# Shaping a minibinder for an OmpR/PhoB-type domain

The target is an OmpR/PhoB-type domain-containing protein from Actinomycetes, and the sequence here may be just one domain of it. Its binding site combines a strand, neighboring loops and a largely hydrophobic helical surface.

Target sequence: MRVRLLGALEVLDDDGAPVAVAGARVRALLAVLALQPGRLVPADRLVDALWEDGPPANAANALQTLVKRLRAALGRSGAVLWRDGGYVLGVERRRSTPTCSPH

Starting binder, 74 residues: MYIIMNFPINSKYKLALEIEDGKVRAFVYDKGYSAREAIKKGESKKPSIDEIEKVLKKNLSFYKYIIKKLRENQ

Modelled complex:
Amino acid sequence: MRVRLLGALEVLDDDGAPVAVAGARVRALLAVLALQPGRLVPADRLVDALWEDGPPANAANALQTLVKRLRAALGRSGAVLWRDGGYVLGVERRRSTPTCSPH
Amino acid sequence: MYIIMNFPINSKYKLALEIEDGKVRAFVYDKGYSAREAIKKGESKKPSIDEIEKVLKKNLSFYKYIIKKLRENQ
Repeated sequence: MRVRLLGALEVLDDDGAPVAVAGARVRALLAVLALQPGRLVPADRLVDALWEDGPPANAANALQTLVKRLRAALGRSGAVLWRDGGYVLGVERRRSTPTCSPH
Repeated sequence: MYIIMNFPINSKYKLALEIEDGKVRAFVYDKGYSAREAIKKGESKKPSIDEIEKVLKKNLSFYKYIIKKLRENQ
């Protein structure tokens, strides 16, 4: 089952420059994290949001893959941090990738 | 970070959702404008949460998170 995101999505960094984020589920991941910037969103909540018909058998790996793709798309424009069983969208200051974890 | 999503409503209007700093704002605007133009110029109108939900149910898998956030901003 795919995430439905009909219509255009625009992402701008703090300098107003466009950030290309490809893939409906990767864009959905970003949007869900952006609703609670700087706050932890538990991995199971992300899975529930991204797979409305129920998670795939390998949900943890599938989520990690989406996070890797989101990190690559954001580059220096934002940070997706693993913390305490969930992910945090870092939005305070632009910074280098602070941590490269397997999550 | 600044995210704008937009969705068709009918032949004349679109719904825009703006996410910035964890806040969600919603606008209905004429298809003749981009969402950013409509928001910047104030040439949009604010829909009710029920109107937003009707549009998002058809267009966005995670719409319940958006609706929850809009209600929290009341």

All structures here are computed rather than measured, as is every judgment that binding rises, falls or holds steady. Each trial makes one or more replacements in the parent, the best design so far. Residues belong to the binder unless marked as the target's.

## 1. G22->L

Would the G22->L variant be preferred over the parent for engaging the target? No, the parent is predicted to bind far better. G22 sits in a loop that grazes target A34, L35 and P37, and the variant cannot be placed reliably on the target. Leucine may be too bulky here, or the loop may need glycine's flexibility.

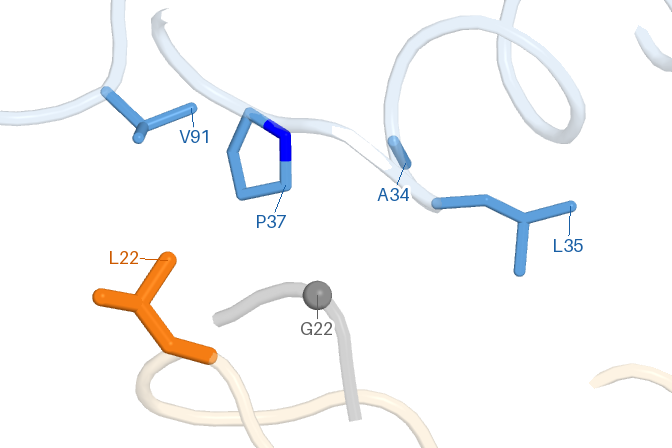
G22->L is laid onto the parent's pose near target A34, L35 and P37, with the old side chain gray, the new one orange and target residues blue. In every panel, a dashed line is a polar contact in that particular model; the description keeps to bonds found in a majority of the models.

## 2. D21->E

Does D21->E enhance binding? No, predicted binding is about the same, and the parent stays. Either acidic side chain only brushes target P37 from this loop, so extra length seems to offer little. Elsewhere, N6 loses a hydrogen bond to the backbone of target A8.

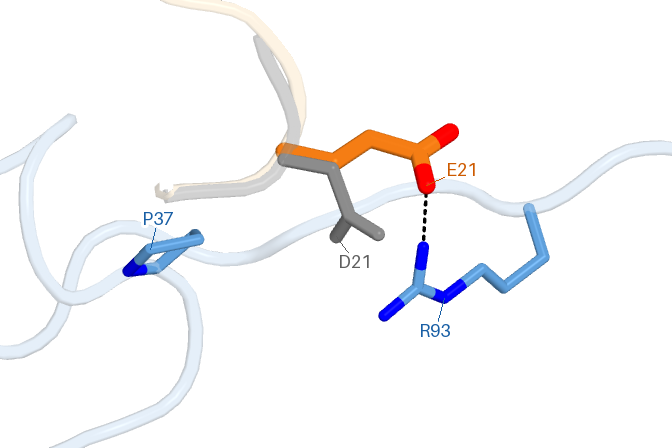
D21->E is shown with target P37 and R93.

## 3. I4->M, Y65->F and I66->A

What's the verdict on I4->M, Y65->F and I66->A? Unfavorable: weaker predicted binding. Strand position 4 keeps its backbone hydrogen bond with target E10. In the third helix, F65 still rests on target R45 and A49 and adds target V32, but A66 hardly reaches target L35, which I66 covered.

K69 also loses its hydrogen bond to target L35, while V24 and F62 gain contact with that leucine. Trimming isoleucine to alanine may be costly, though this trial cannot separate the replacements.

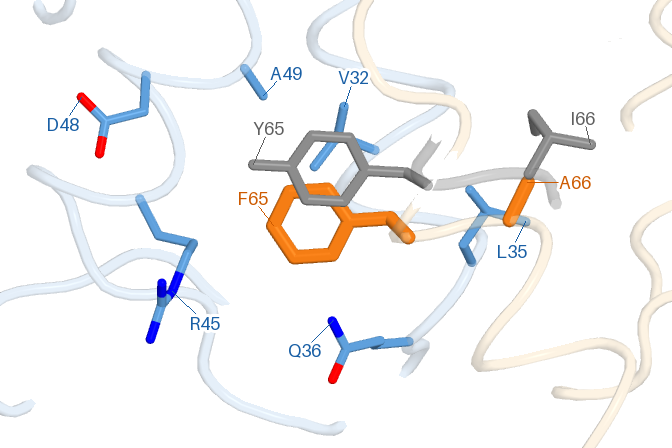
Y65->F and I66->A appear with target V32, L35, R45 and A49.

## 4. F62->M

Tighter or looser binding after F62->M? Looser, by prediction. Both side chains reach from a loop to target A28, A31 and V32, but neighboring L60 loses contact with target L5. A rigid aromatic ring probably fills this hydrophobic patch and braces the loop better than flexible methionine.

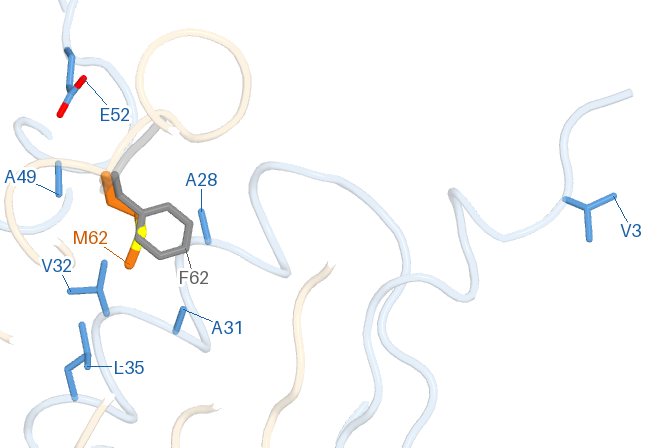
F62->M is shown among target A28, A31 and V32.

## 5. Y2->M, V24->L and N59->L

Would a variant with Y2->M, V24->L and N59->L be preferred? No, the parent is expected to bind far better. In the parent, Y2 lies against target L12 and pairs with its backbone, strand residue V24 skims target L35, and helix residue N59 skims target R4, L5 and L6. The variant has no dependable bound structure, leaving the cause unresolved.

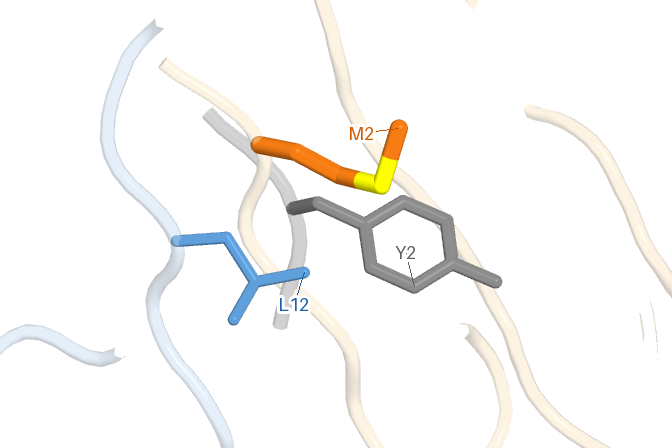
Y2->M appears beside target L12.

## 6. E43->Y

Does E43->Y enhance binding? Yes, it enhances predicted binding, and the variant becomes the parent. Neither glutamate nor tyrosine at this loop position holds a lasting contact with the target, and N6 loses a hydrogen bond to target A8. The contacts do not explain the gain.

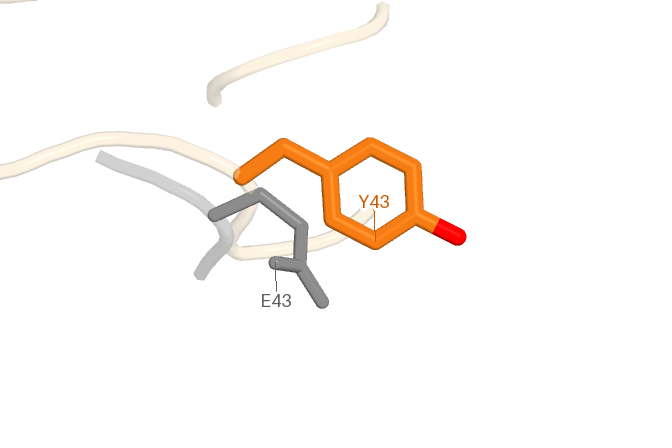
E43->Y is shown with no target residue close enough to draw.

## 7. Y2->R, I4->M and I19->N

What's the verdict on Y2->R, I4->M and I19->N? Unfavorable: much weaker predicted binding. Positions 2 and 4 keep their contacts with target L12 and E10, respectively. In the second strand, I19 lay against target A34 and L35, whereas N19 touches the alanine and bonds to its backbone but leaves the leucine.

Contacts shift elsewhere too: M1 loses target L30, I3 trades target L9 for target A34, and N59 loses a backbone bond with target L6. A polar amide may suit this hydrophobic surface poorly, although I19->N is not tested alone.

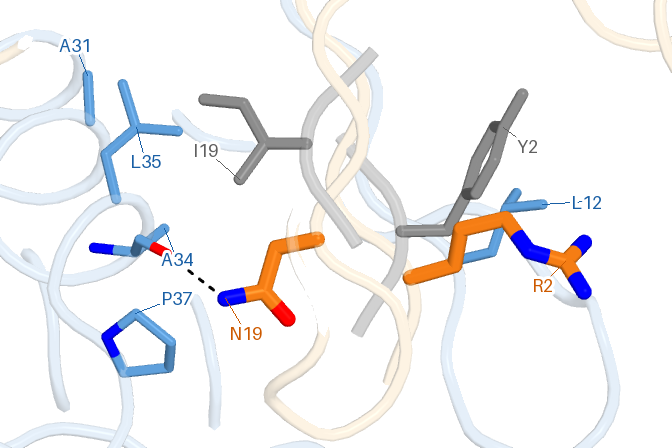
Y2->R and I19->N appear with target L12, A34 and L35.

## 8. Y63->W

Tighter or looser after Y63->W? Neither, really, as computed, so the parent stays. Neither ring engages the target steadily from the third helix, which may be why the swap matters little. Elsewhere, S61 gains contact with target E52 and M5 loses target A31.

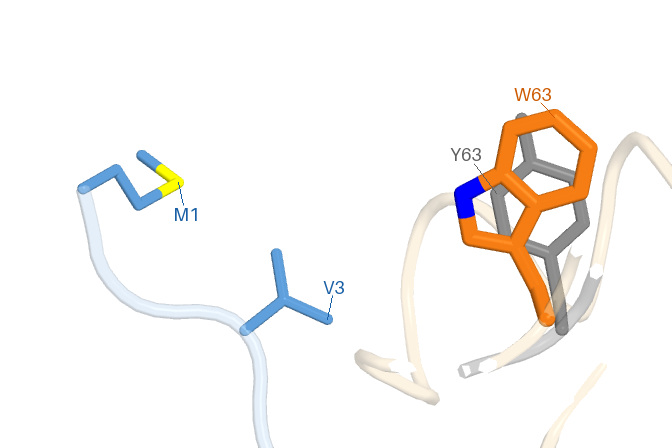
Y63->W is shown with target M1 and V3.

## 9. F7->S, R36->N and S61->W

Would F7->S, R36->N and S61->W give a preferable binder? No, the parent's modelled binding is far better. There, strand residue F7 rests on target G7, helix residue R36 touches target L12 and forms a salt bridge with target E10, and loop residue S61 makes only glancing contacts. No reliable complex emerges for the variant. Losing the ring, losing the charge or crowding the loop could each contribute.

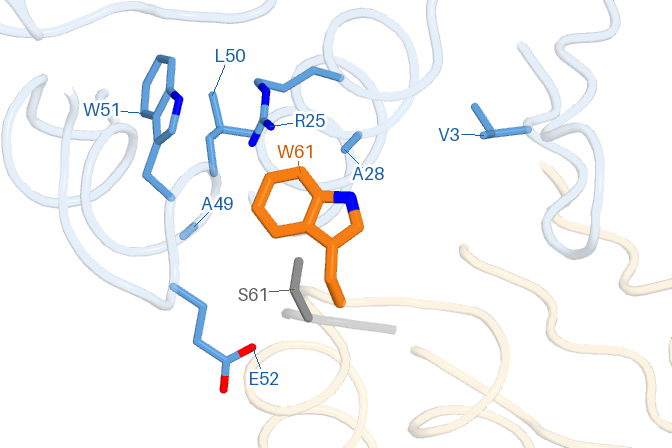
S61->W appears among target V3, A49 and E52.

## 10. M1->N, M5->I and S61->N

Do M1->N, M5->I and S61->N enhance binding? No, they greatly reduce predicted binding. In the parent, M1 nestles among target V11, L30 and L74, strand residue M5 meets target L9 and A31, and S61 touches the target lightly. The variant's placement is uncertain. Polar asparagine in methionine's hydrophobic niche is one plausible cause, but the other replacements may matter too.

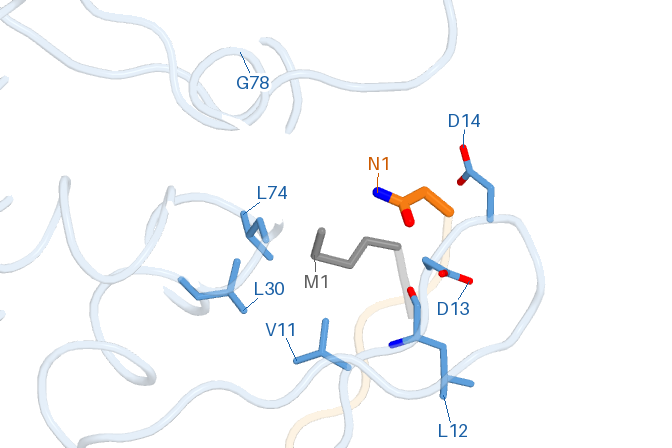
M1->N is shown with target V11, D14, L30 and L74.

## 11. F7->S, N59->E and F62->M

What's the verdict on F7->S, N59->E and F62->M? Unfavorable: far weaker computed binding. The parent sets F7 against target G7, bonds N59 to target L6 through their backbones, and seats F62 on target A28, A31 and V32. The variant finds no convincing bound arrangement. F62->M alone does less harm in an earlier parent, suggesting that the other replacements add to it.

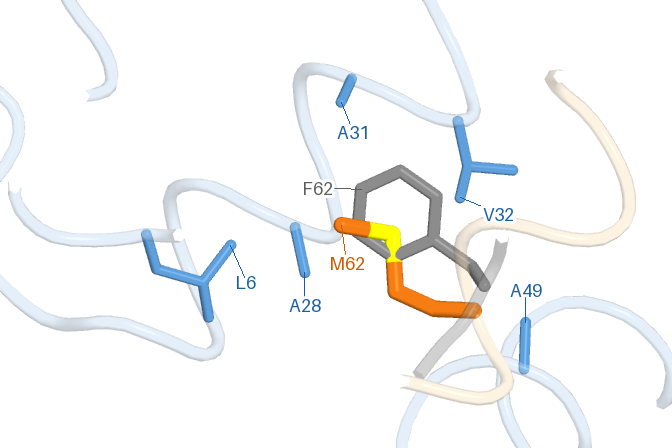
F62->M appears with target L6, A28, A31 and V32.

## 12. K68->E

Tighter or looser after K68->E? Tighter, by prediction, and the replacement is carried forward. K68 in the third helix has no stable target partner, while E68 forms a salt bridge with target R45. Offering that arginine an opposite charge probably explains the gain, which comes despite M5 losing contact with target A31.

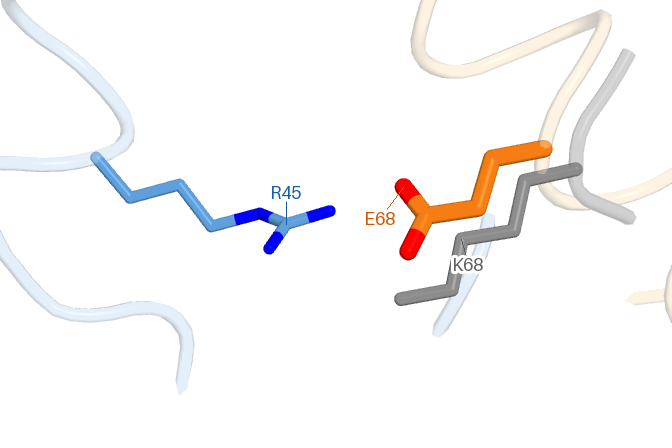
K68->E is shown beside target R45.

## 13. Y2->R, K14->R and K23->R

Would a variant with Y2->R, K14->R and K23->R be preferred? Yes, it is predicted to bind better and becomes the parent. Like tyrosine, R2 pairs with the backbone of target L12 and lies against it, presumably using its long hydrocarbon stem. Strand positions 14 and 23 have no persistent target contact before or after, while I3 and I4 lose packing against target V11 and E10, respectively. These contacts neither explain the gain nor single out a replacement.

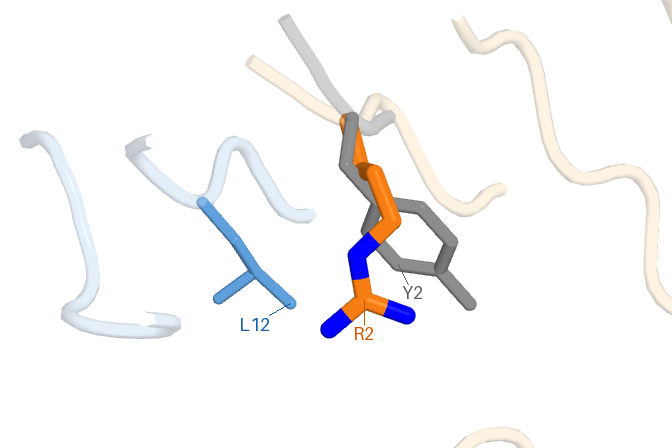
Y2->R appears beside target L12.

## 14. R2->Y, N6->F and N59->R

Do R2->Y, N6->F and N59->R enhance binding? No, they reduce predicted binding. Position 2 keeps its contacts with target L12, and strand residue F6 retains the backbone bond with target A8 while adding packing on target A8 and E10. R59, however, gives up the backbone bond and packing that N59 had with target L6. That loss may outweigh the added contacts, though no replacement is isolated.

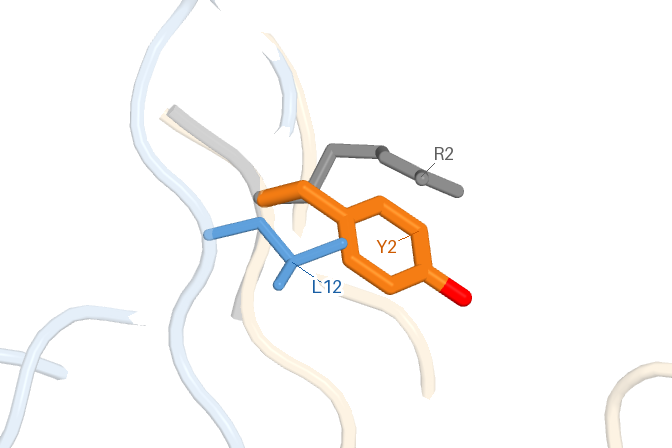
R2->Y is shown beside target L12.

## 15. I3->A

What's the verdict on I3->A? Unfavorable: much weaker modelled binding. I3 reaches from the first strand to target L9 and L30, whereas alanine merely grazes target E10 and V11. M1 also loses target L30. The small methyl group probably leaves a gap in this hydrophobic cluster.

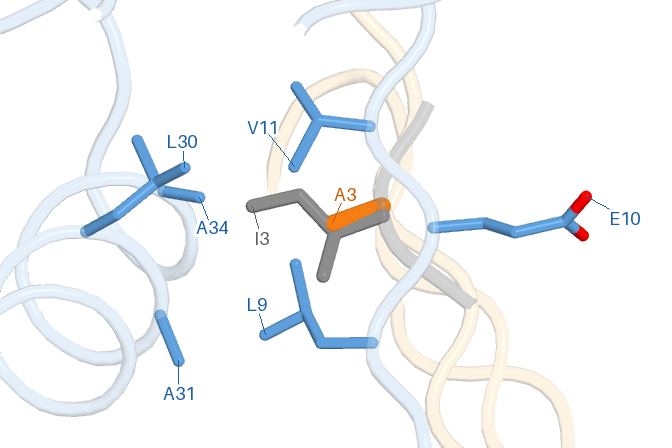
I3->A appears among target L9, E10, V11 and L30.

## 16. K58->D, N59->W and S61->Q

Tighter or looser after K58->D, N59->W and S61->Q? Much looser, as computed. In the second helix, D58 loses the backbone hydrogen bond to target R4, and W59 still touches target L6 but no longer pairs with its backbone. Q61 keeps serine's contacts and adds hydrogen bonds to the backbone of target A49 and L50. The new bonds apparently cannot offset the other changes.

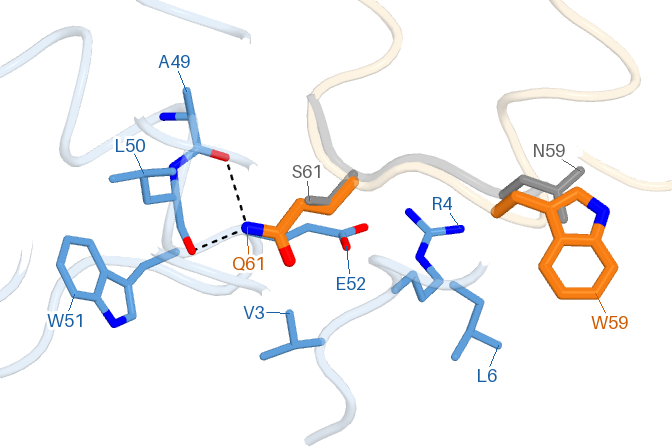
S61->Q and N59->W are shown with target R4, L6, A49, L50 and E52.

## 17. K69->I

Would the K69->I variant be preferred? No, the parent is expected to bind better. From the third helix, K69 lies along target L35 and donates a hydrogen bond to its backbone. Isoleucine's shorter side chain scarcely reaches that leucine and cannot make the bond, which likely accounts for the loss.

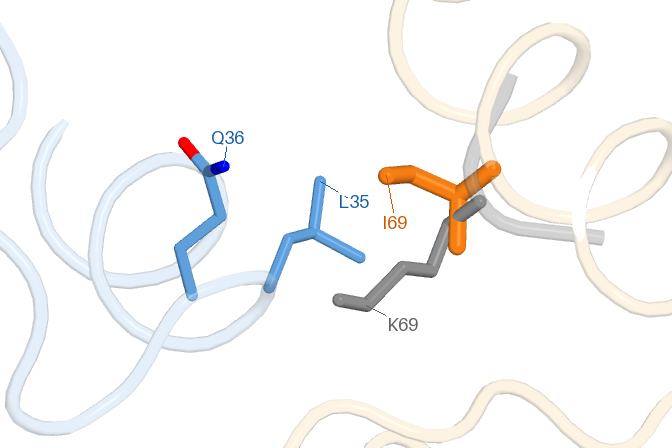
K69->I appears with target L35 and Q36.

## 18. I66->V

Does I66->V enhance binding? No, predicted binding is essentially unaltered, and the parent stays. Valine, one carbon smaller, only brushes target L35 where isoleucine pressed against it. Close packing here seems dispensable, so the similar contact loss with alanine in trial 3 need not explain that result.

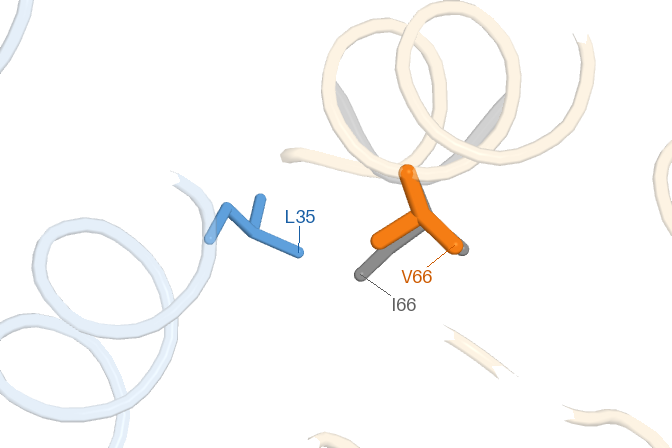
I66->V is shown beside target L35.

## 19. G32->S

What's the verdict on G32->S? Indifferent: no real change in predicted binding, so the parent is kept. Neither residue contacts the target consistently, and this loop appears to tolerate a small side chain.

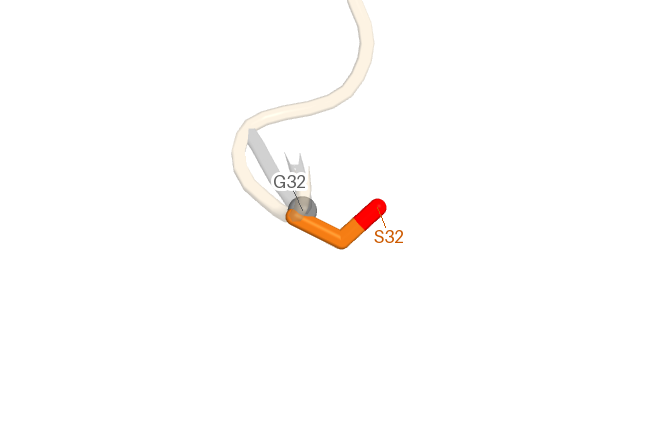
G32->S appears with no target residue near enough to draw.

## The resulting design

The best design comes from trial 13 and carries Y2->R, K14->R, K23->R, E43->Y and K68->E. It is predicted to bind far better than the starting binder, with a confidently modelled interface.

Final sequence: MRIIMNFPINSKYRLALEIEDGRVRAFVYDKGYSAREAIKKGYSKKPSIDEIEKVLKKNLSFYKYIIEKLRENQ

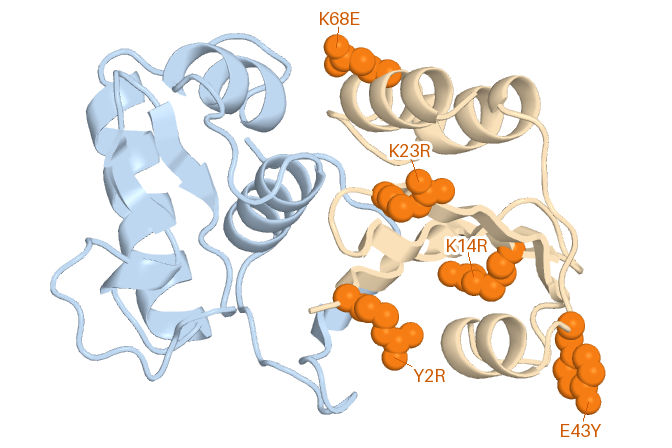
The whole final complex shows the target pale blue, the binder pale orange and the side chains that differ from the start as orange spheres.

## What this target wants

The predictions favor a binder whose first strand pairs with the backbone of target A8, E10 and L12, while K58, N59 and S61 make backbone hydrogen bonds at target R4 and L6. They favor substantial hydrophobic side chains alongside these bonds, most clearly I3 against target L9 and L30, and aromatic F62 against target A28, A31 and V32. Hydrophobic M1 and I19, and the salt bridge from R36 to target E10, also look worth keeping, though that evidence comes from combined replacements.

In the third helix, the predictions favor an acid at position 68 facing target R45 and a long hydrogen-bond donor at 69 reaching target L35, while 66 accepts isoleucine or valine. They disfavor leucine at G22, shrinking I3, exchanging the ring of F62 for methionine, and combinations that disturb the backbone bonds around N59, even when new contacts form elsewhere.